The target is a LytR/AlgR family response regulator transcription factor from Coprobacillaceae, or possibly one domain of it: MLLKDIFYMERKLRTTFIVTPTHTYSTSEKLEDLLKRLGETFAMPHRSYIINLKMVQEITKDSALLVDGTSIPISRSYYKTLKDQINNLIP

The starting binder is a 116-residue nanobody: QLQLVESGGGLVQAGGSMRLSCAASGTSGYVVMGWHRQAPGKQRELVAKIFVDDTTYDDSVKGRFTISRDNTKNTVYLQMNSLKVEDTAVYYCAALLLANLGKAYWGQGTQVTVSS

In silico complex, binder last:
């Protein structure tokens, strides 16, 4: 599995699902632990999601639209951190 | 293919107003759009940028310039009021597409000249 192929990850109960164009993988690892190993182009928009910023087509205050049409919620408490992370990627 | 086209520049008297426009084509999904300027003999500098609806301004233009964005047209605007001779520069539109993080796309620039 290549990191560049990941659309998003979703935490459901005790399982994290990792969604790619061709397959969905699963792990018991928590999102916070996974994020530490993913690098700066991945972000948490919501307590239950990690998104690949390179797969994002559009961001509003309450959602991220991915290039495959998937809409991921952005919670109010994560919006500022997401904004700051994206702004830090801009030279 | 991404293209940014500036318009609206020209000659204006000090104290006057001018509105710049920048239309983005090719794709959608520009997460940050903004304006930079470059005066003769100086480095290009940020004037204003907008992330979703959050704006950032250089201190020299706060209260005088306003950035806004129309996502339905992929267009960003810069309203420039109370213009000063030191605002004279080439103004460049810039955009960041998340798929190509770390690389800004630039327009060709539009000249703004403020005469005293």
């Amino acid at each position: 599995m290549l990191l560049k192929d990941i659309f998003y990850m979703e935490r459901k109960l005790r399982t994290t699902f990792i969604v790619t164009p061709t397959h969905t993988y699963s792990t018991s690892e928590k999102l916070e632990d996974l994020l530490k190993r993913l690098g700066e182009t991945f972000a948490m928009p919501h307590r239950s999601y990690i998104i690949n910023l390179k797969m994002v087509q559009e961001i509003t205050k309450d959602s991220a639209l991915l290039v495959d049409g998937t809409s991921i919620p952005i919670s109010r408490s994560y919006y500022k951190t997401l904004k700051d992370q994206i702004n830090n990627l801009i030279p | 293919q991404l293209q940014l086209v500036e318009s609206g520049g020209g000659l204006v008297q000090a104290g006057g107003s001018m509105r710049l426009s920048c239309a983005a084509s090719g794709t959608s999904g520009y997460v940050v759009m903004g304006w930079h300027r470059q005066a003769p003999g100086k480095q290009r500098e940020l004037v204003a940028k907008i992330f979703v609806d959050d704006t950032t301004y250089d201190d020299s233009v706060k209260g005088r310039f306003t950035i806004s964005r129309d996502n339905t047209k992929n267009t960003v605007y810069l309203q420039m009021n109370s213009l000063k001779v030191e605002d004279t520069a080439v103004y460049y539109c810039a955009a960041l597409l998340l798929a190509n993080l770390g690389k800004a796309y630039w327009g060709q620039g539009t000249q703004v000249t403020v005469s005293s």

The site on the target joins a short loop and strand, around Val56 to Lys61, with a helical stretch running from Tyr79 toward Ile90. The binder's CDR2 spans the two, setting Phe51 against the helix and two aspartates against target lysines. CDR1 reaches target Ile86 and Ile90, while CDR3 lays leucines on target Val56, Leu89 and Ile90. Numbering is sequential along each chain, with no antibody scheme.

All structures and binding outcomes here are computed predictions, not measurements. Each variant is built on and compared with the best design so far, the incumbent, and mutations are always in the binder.

## Leu98His

Leu98 in CDR3 rests on target Val56. Is binding diminished in the Leu98His variant?

Prediction: Yes, diminished. No reliable pose emerges, but a polar ring plausibly suits this hydrophobic spot less well than leucine.

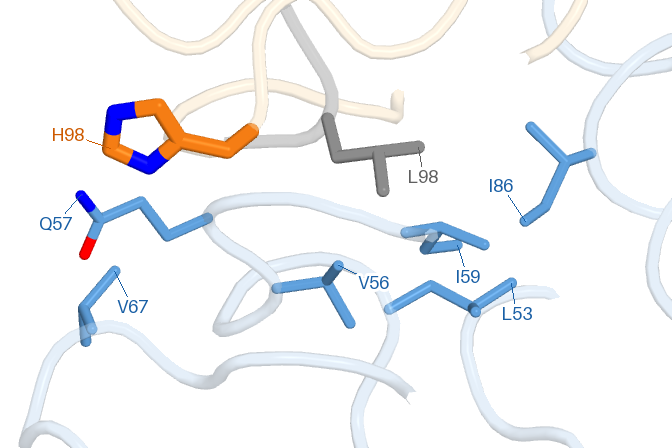
Leu98His, with the old side chain gray, the new one orange, and target residues including Val56 and Ile86 blue. Each close-up shows one of several predicted models, with close polar atoms joined by dashes; some don't hold up in repeat predictions, and the text doesn't count them.

## Tyr30Asn + Val52Leu

Tyr30 in CDR1 has no consistent partner, while Val52 in CDR2 touches target Ile59 and Thr60. Is Tyr30Asn + Val52Leu likely to hurt the interaction?

Prediction: No, it probably stays the same, and neither mutation is kept. Asn30 hydrogen-bonds to the backbone of target Ile59, and Leu52 reaches target Tyr79 and Lys83 but leaves Thr60. The effects may be small or may cancel.

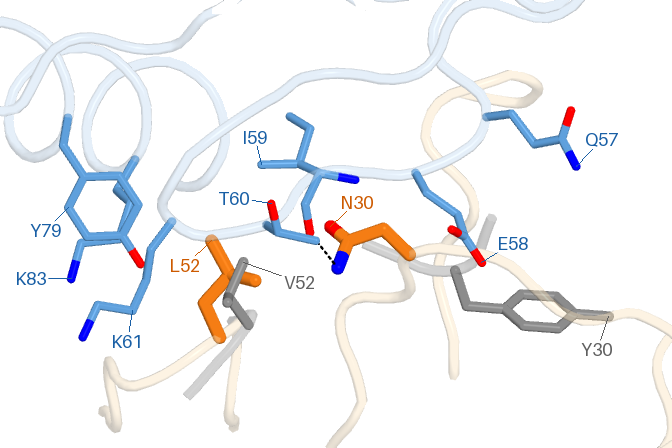
Tyr30Asn + Val52Leu beside target Glu58, Ile59, Tyr79 and Lys83.

## Gly29Lys

Gly29 in CDR1 only grazes target Gln57. Is Gly29Lys worse at binding than the incumbent?

Prediction: No, it is equivalent, so glycine stays. Lys29 forms a salt bridge with target Glu58, which perhaps only repays the cost of ordering and desolvating a lysine.

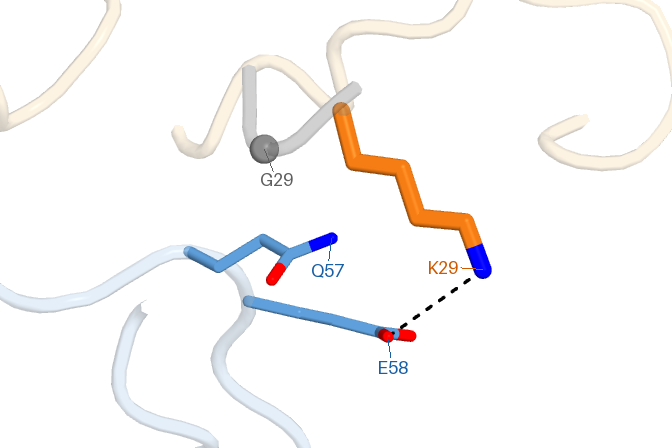
Gly29Lys with target Gln57 and Glu58.

## Val52Ser + Asp53Pro + Leu101Asn

In CDR2, Val52 touches target Ile59 and Thr60, and Asp53 pairs with target Lys61. Leu101 in CDR3 meets target Thr41 and Leu89. True or false: this variant and the incumbent bind about equally?

Prediction: False; the variant binds worse, with no dependable pose. Losing two hydrophobic side chains, losing a charge or stiffening the loop could each contribute.

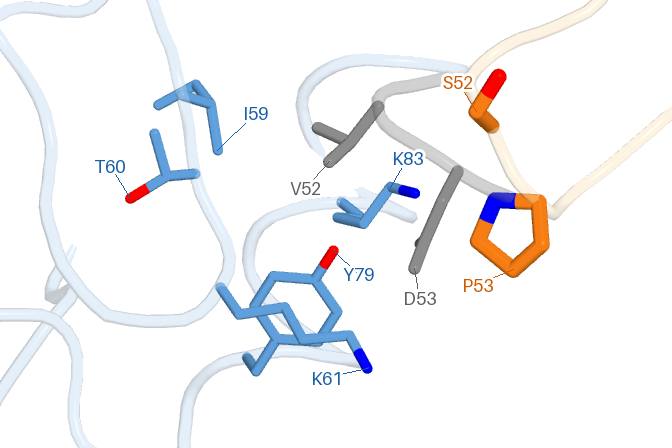
Val52Ser + Asp53Pro near target Ile59, Thr60 and Lys61.

## Phe51Asp + Leu98Met

Phe51 lies against target Tyr79, Lys83 and Ile86, and Leu98 against target Val56. Is the binder improved by Phe51Asp + Leu98Met?

Prediction: It appears not; binding worsens greatly, and the pose is uncertain. Putting a charge in place of a packed ring is the likelier cause, though this pair cannot settle that.

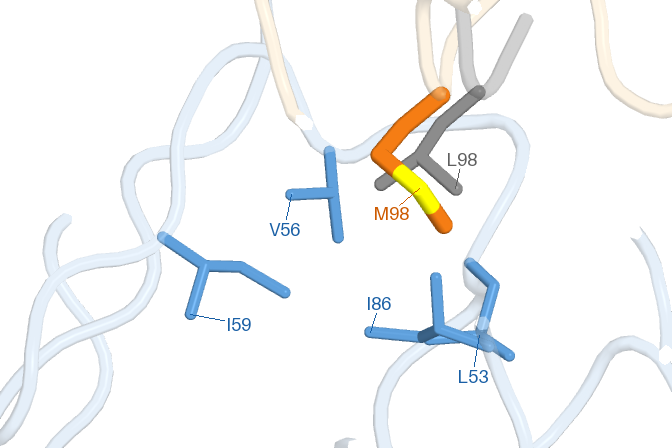
Leu98Met among target Leu53, Val56, Ile59 and Ile86.

## Leu96Ala + Ala99Arg

In CDR3, Leu96 contacts target Ile90 and Ala99 brushes target Lys54. Where does Leu96Ala + Ala99Arg belong: stronger binder, weaker binder, or no change?

Prediction: Stronger binder, and both mutations are carried forward. Ala96 and Arg99 have the same partners as their predecessors, so the contacts do not explain the gain.

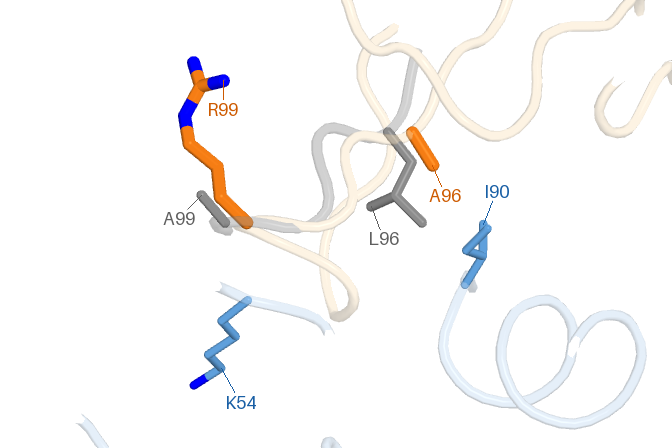
Leu96Ala + Ala99Arg with target Lys54 and Ile90.

## Asp54Ser + Thr56Lys + Gly102Asp

In CDR2, Asp54 now forms salt bridges with target Lys61 and Lys83 and a hydrogen bond with target Tyr79, while Thr56 has no stable contact. Gly102 in CDR3 skims target Leu89 and Pro91. Do these mutations diminish binding?

Prediction: No; it is enhanced, and all three join the incumbent. The binder shifts, giving up contacts from Val31, Phe51 and Val52. Ser54 hydrogen-bonds to target Asp84 and Asn87, Asp102 pairs with target Lys54, and Lys56 only grazes the helix. The binder's unchanged Lys49 now bonds to the backbone of target Asn87 and Ile90. This new polar network may outweigh the lost salt bridges, but no single mutation can take the credit.

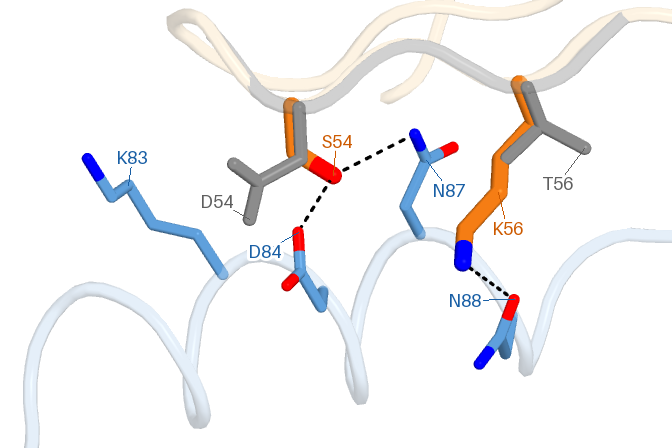
Asp54Ser + Thr56Lys near target Lys83, Asp84, Asn87 and Asn88, with the old binder laid onto the new pose.

## Ser54Leu + Leu98Tyr

Ser54 bonds to target Asp84 and Asn87, and Leu98 now nestles among target Val56, Glu58, Ile59 and Ile86. Is Ser54Leu + Leu98Tyr likely to hurt?

Prediction: Yes, it likely hurts badly, and no convincing pose is found. Leucine lacks serine's hydroxyl and tyrosine may crowd the hollow, so either could be responsible.

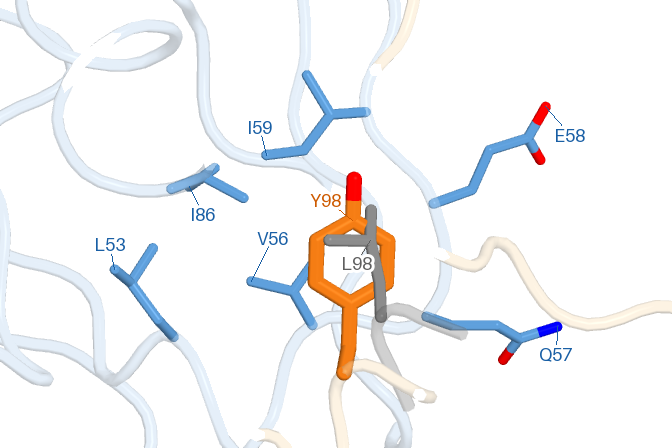
Leu98Tyr among target Val56, Glu58, Ile59 and Ile86.

## Val32Ile

Val32 in CDR1 sits on target Ile90. Is Val32Ile a worse binder than the incumbent?

Prediction: No, it is better, and it is kept. Ile32 holds target Ile90 and also reaches target Ile86. The extra carbon probably fills a small hydrophobic gap between them.

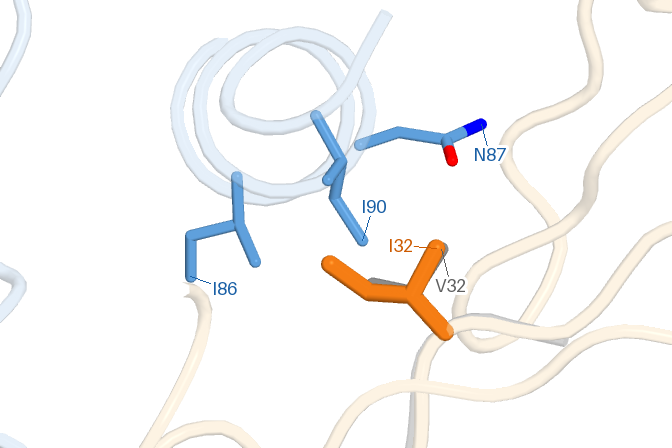
Val32Ile against target Ile86, Asn87 and Ile90.

## Ile32Tyr

Ile32 spans target Ile86 and Ile90. True or false: Ile32Tyr binds about as well as the incumbent?

Prediction: False; it binds worse. Tyr32 keeps target Ile90 but loses Ile86, and new contacts from binder Lys56 and Leu98 do not compensate. The ring seems to be a poor shape for this gap.

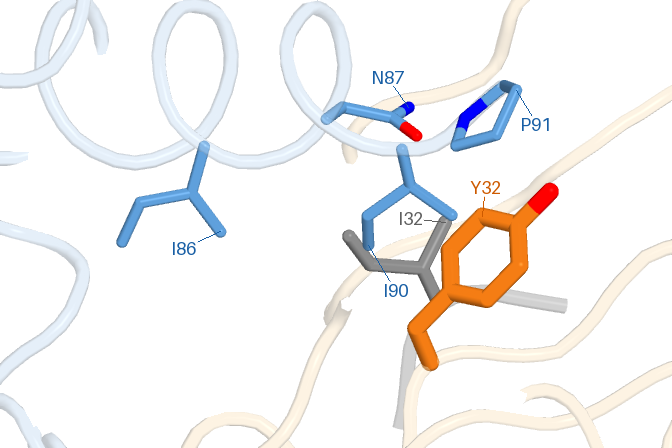
Ile32Tyr near target Ile86, Ile90 and Pro91.

## Tyr30Asn

Tyr30 now makes only glancing contact with target Ile59. Is the binder improved by Tyr30Asn alone?

Prediction: It appears so, and this becomes the incumbent. Asn30 leans on target Glu58 and hydrogen-bonds to the backbone of target Ile59, while Leu98 gains packing against target Val56 and Ile86. A short amide likely suits the strand's available backbone. Earlier, Val52Leu or the older pose may have masked the benefit.

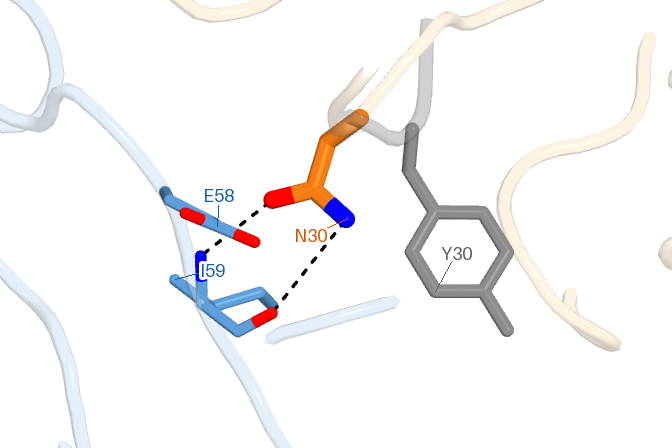
Tyr30Asn beside target Glu58 and Ile59.

## Asn30Tyr + Arg99Leu + Asp102Trp

Asn30 bonds to the target strand, Arg99 rests on target Gln57, and Asp102 pairs with target Lys54. Is binding diminished in this variant?

Prediction: Yes, greatly. Leu99 still meets target Gln57, but the strand hydrogen bond and the salt bridge vanish, and Trp102 finds no lasting partner. Binder Phe51 and Leu98 also lose packing, suggesting that the polar contacts help seat the hydrophobic ones.

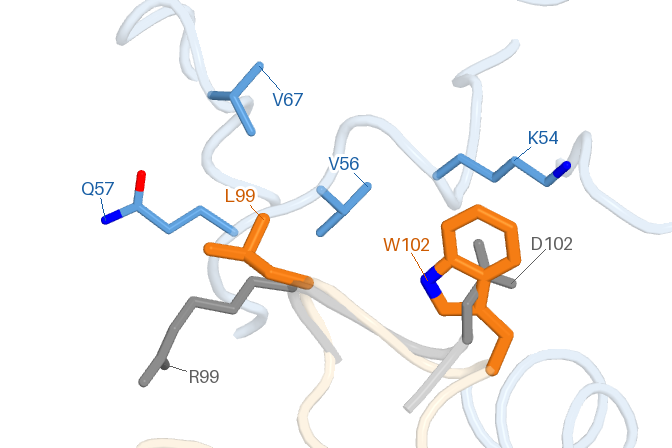
Arg99Leu + Asp102Trp near target Lys54, Val56 and Gln57.

## Asp53Tyr

Asp53 in CDR2 now forms a salt bridge with target Lys83. Is Asp53Tyr likely to hurt the interaction?

Prediction: Yes, it likely hurts a great deal. Tyr53 makes no persistent contact. With nothing else mutated, the lost charge pair is the simplest explanation.

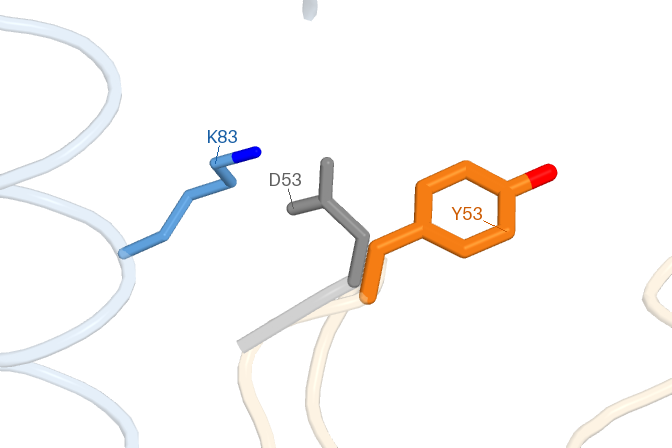
Asp53Tyr with target Lys83.

## Ile32Tyr + Leu98Met

Ile32 touches target Ile86 and Ile90, and Leu98 touches target Val56, Glu58 and Ile86. Does Ile32Tyr + Leu98Met bind worse than the incumbent?

Prediction: Yes, far worse. Tyr32 again misses target Ile86, Met98 trades target Glu58 for Gln57, and Ala96 leaves target Ile90. Tyrosine was already unfavorable alone, and the more flexible methionine may add to the cost.

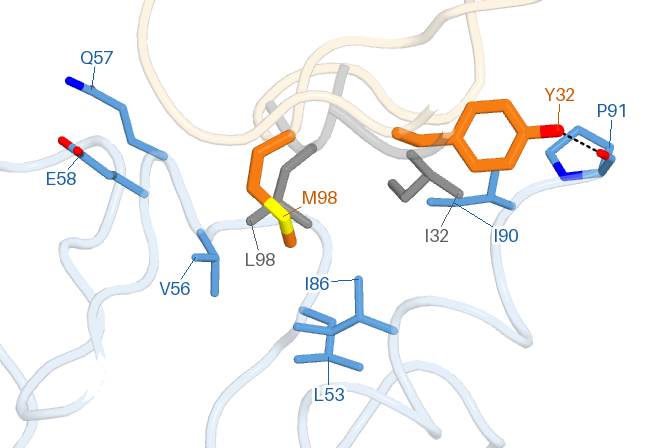
Ile32Tyr + Leu98Met among target Val56, Gln57, Ile86 and Ile90.

## Ile50Gln + Phe51Val + Leu101Val

Ile50 in CDR2 just reaches target Asn87, Phe51 covers target Ile59, Lys83, Ile86 and Asn87, and Leu101 meets target Leu89 and Ile90. Is this variant stronger, weaker or unchanged?

Prediction: A much weaker binder. Gln50 has no regular partner, Val51 loses target Ile59, and Val101 loses target Ile90. The pose shifts, and hydrogen bonds from Asn30 to the strand and from Ser54 to target Asp84 disappear. The shorter valines probably leave the interface underfilled.

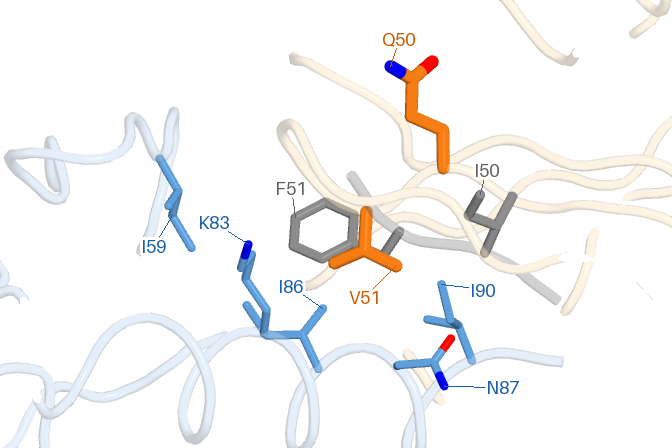
Ile50Gln + Phe51Val near target Ile59, Lys83, Ile86 and Asn87.

## Asn30Phe + Ser54Asp

Asn30 bonds to target Ile59, and Ser54 to target Asp84 and Asn87. Does Asn30Phe + Ser54Asp diminish binding?

Prediction: Yes, sharply. Phe30 merely brushes target Gln57, and Asp54 pairs with target Lys83. The binder moves, and its Lys49 lets go of target Asn87. One salt bridge seems a poor exchange for the hydrogen bonds lost at both positions.

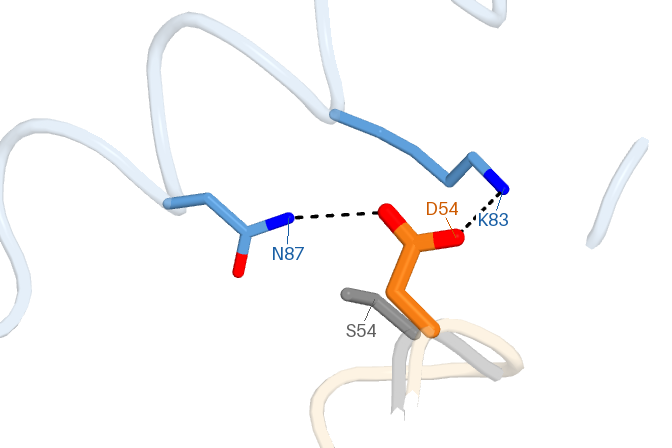
Ser54Asp beside target Lys83 and Asn87, with the old binder superimposed on the new pose.

## Ile32Met + Phe51Ala

Ile32 contacts target Ile86 and Ile90, while Phe51 links target Ile59 to the helix. Is Ile32Met + Phe51Ala likely to hurt?

Prediction: Yes, it likely does. Met32 keeps both partners, but Ala51 loses target Ile59 and Lys83. The missing ring is the more plausible cause, although contacts elsewhere rearrange too.

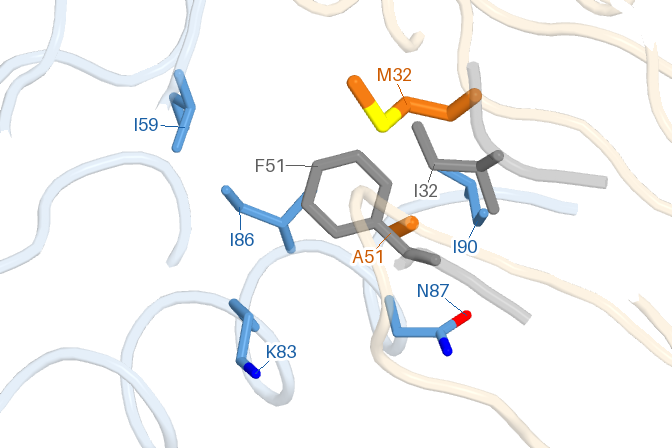
Ile32Met + Phe51Ala with target Ile59, Lys83, Ile86 and Ile90.

## Asn30Tyr + Ser54Asp + Lys56Thr

Asn30 bonds to the target's strand and Ser54 to its helix, which Lys56 only skims. Does restoring these three starting residues give a worse binder than the incumbent?

Prediction: Yes, far worse. The pose shifts, with Asp53 pairing with target Lys61 and Asp54 with target Lys83, as at the start. Tyr30 touches target Ile59 and bonds backbone to backbone with target Gln57, but binder Ile32, Lys49 and Phe51 all lose contacts. Aspartate at 54 may favor the older placement, though it was not changed alone.

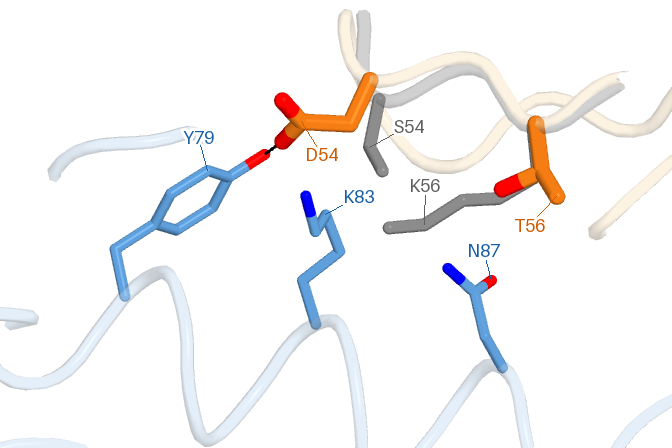
Ser54Asp + Lys56Thr near target Tyr79, Lys83 and Asn87, with the old binder overlaid on the new pose.

## Phe51Asp

Phe51 lies across target Ile59, Lys83, Ile86 and Asn87. True or false: Phe51Asp and the incumbent bind about equally?

Prediction: False; the variant binds far worse and has no trustworthy pose. Aspartate probably both forfeits the ring's packing and puts a charge beside two isoleucines.

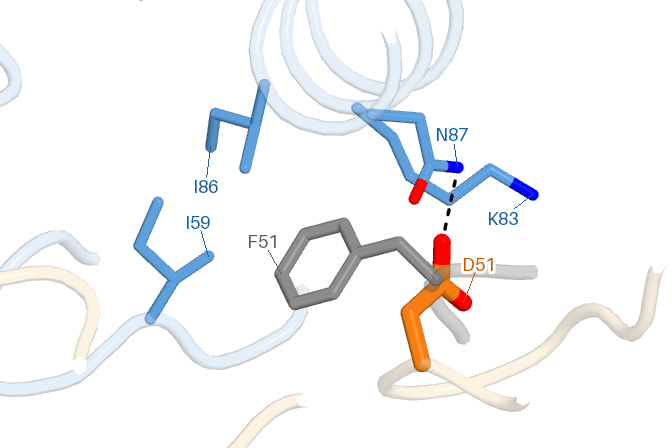
Phe51Asp among target Ile59, Lys83, Ile86 and Asn87.

## What this target wants

The best design carries Tyr30Asn + Val32Ile + Asp54Ser + Thr56Lys + Leu96Ala + Ala99Arg + Gly102Asp. It is predicted to bind far better than the start, with a confidently modelled interface.

Its sequence is: QLQLVESGGGLVQAGGSMRLSCAASGTSGNVIMGWHRQAPGKQRELVAKIFVDSTKYDDSVKGRFTISRDNTKNTVYLQMNSLKVEDTAVYYCAAALLRNLDKAYWGQGTQVTVSS

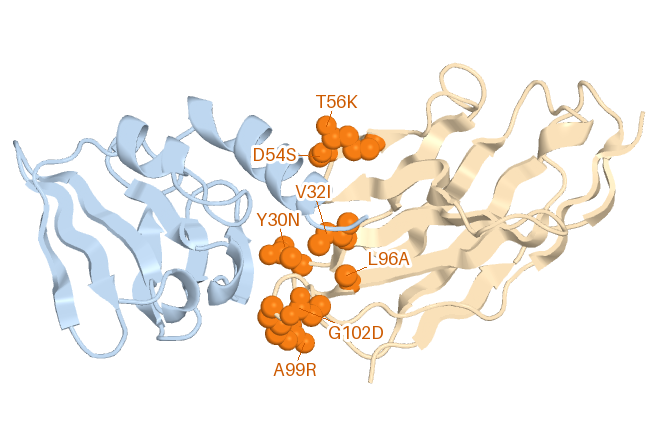
The whole final complex, with the target pale blue, the binder pale orange, and side chains that differ from the start as orange spheres.

The predictions favor a closely fitted hydrophobic center over target Val56, Ile59, Ile86 and Ile90. In the binder, that means phenylalanine at 51 to span strand and helix, isoleucine rather than valine or tyrosine at 32, and leucine at 98. Leu101 covers target Leu89 and Ile90, though it was only replaced alongside other residues.

Around that center, they favor short polar side chains with specific partners. Single mutations support Asn30, on the backbone of target Ile59, and Asp53, opposite target Lys83. Ser54, bonding to target Asp84 and Asn87, and Asp102, opposite target Lys54, have support only from combined mutations. Binder Lys49 adds hydrogen bonds to the target backbone in this pose, while the separate value of Lys56, Ala96 and Arg99 is unresolved.

The predictions argue against shrinking or charging binder position 51, placing polar rings at 32 or 98, and exchanging the short polar residues for bulky ones. They also suggest caution about adding salt bridges for their own sake: Lys29 gains one with no predicted benefit, and both variants that restore Asp54 are predicted to bind far worse.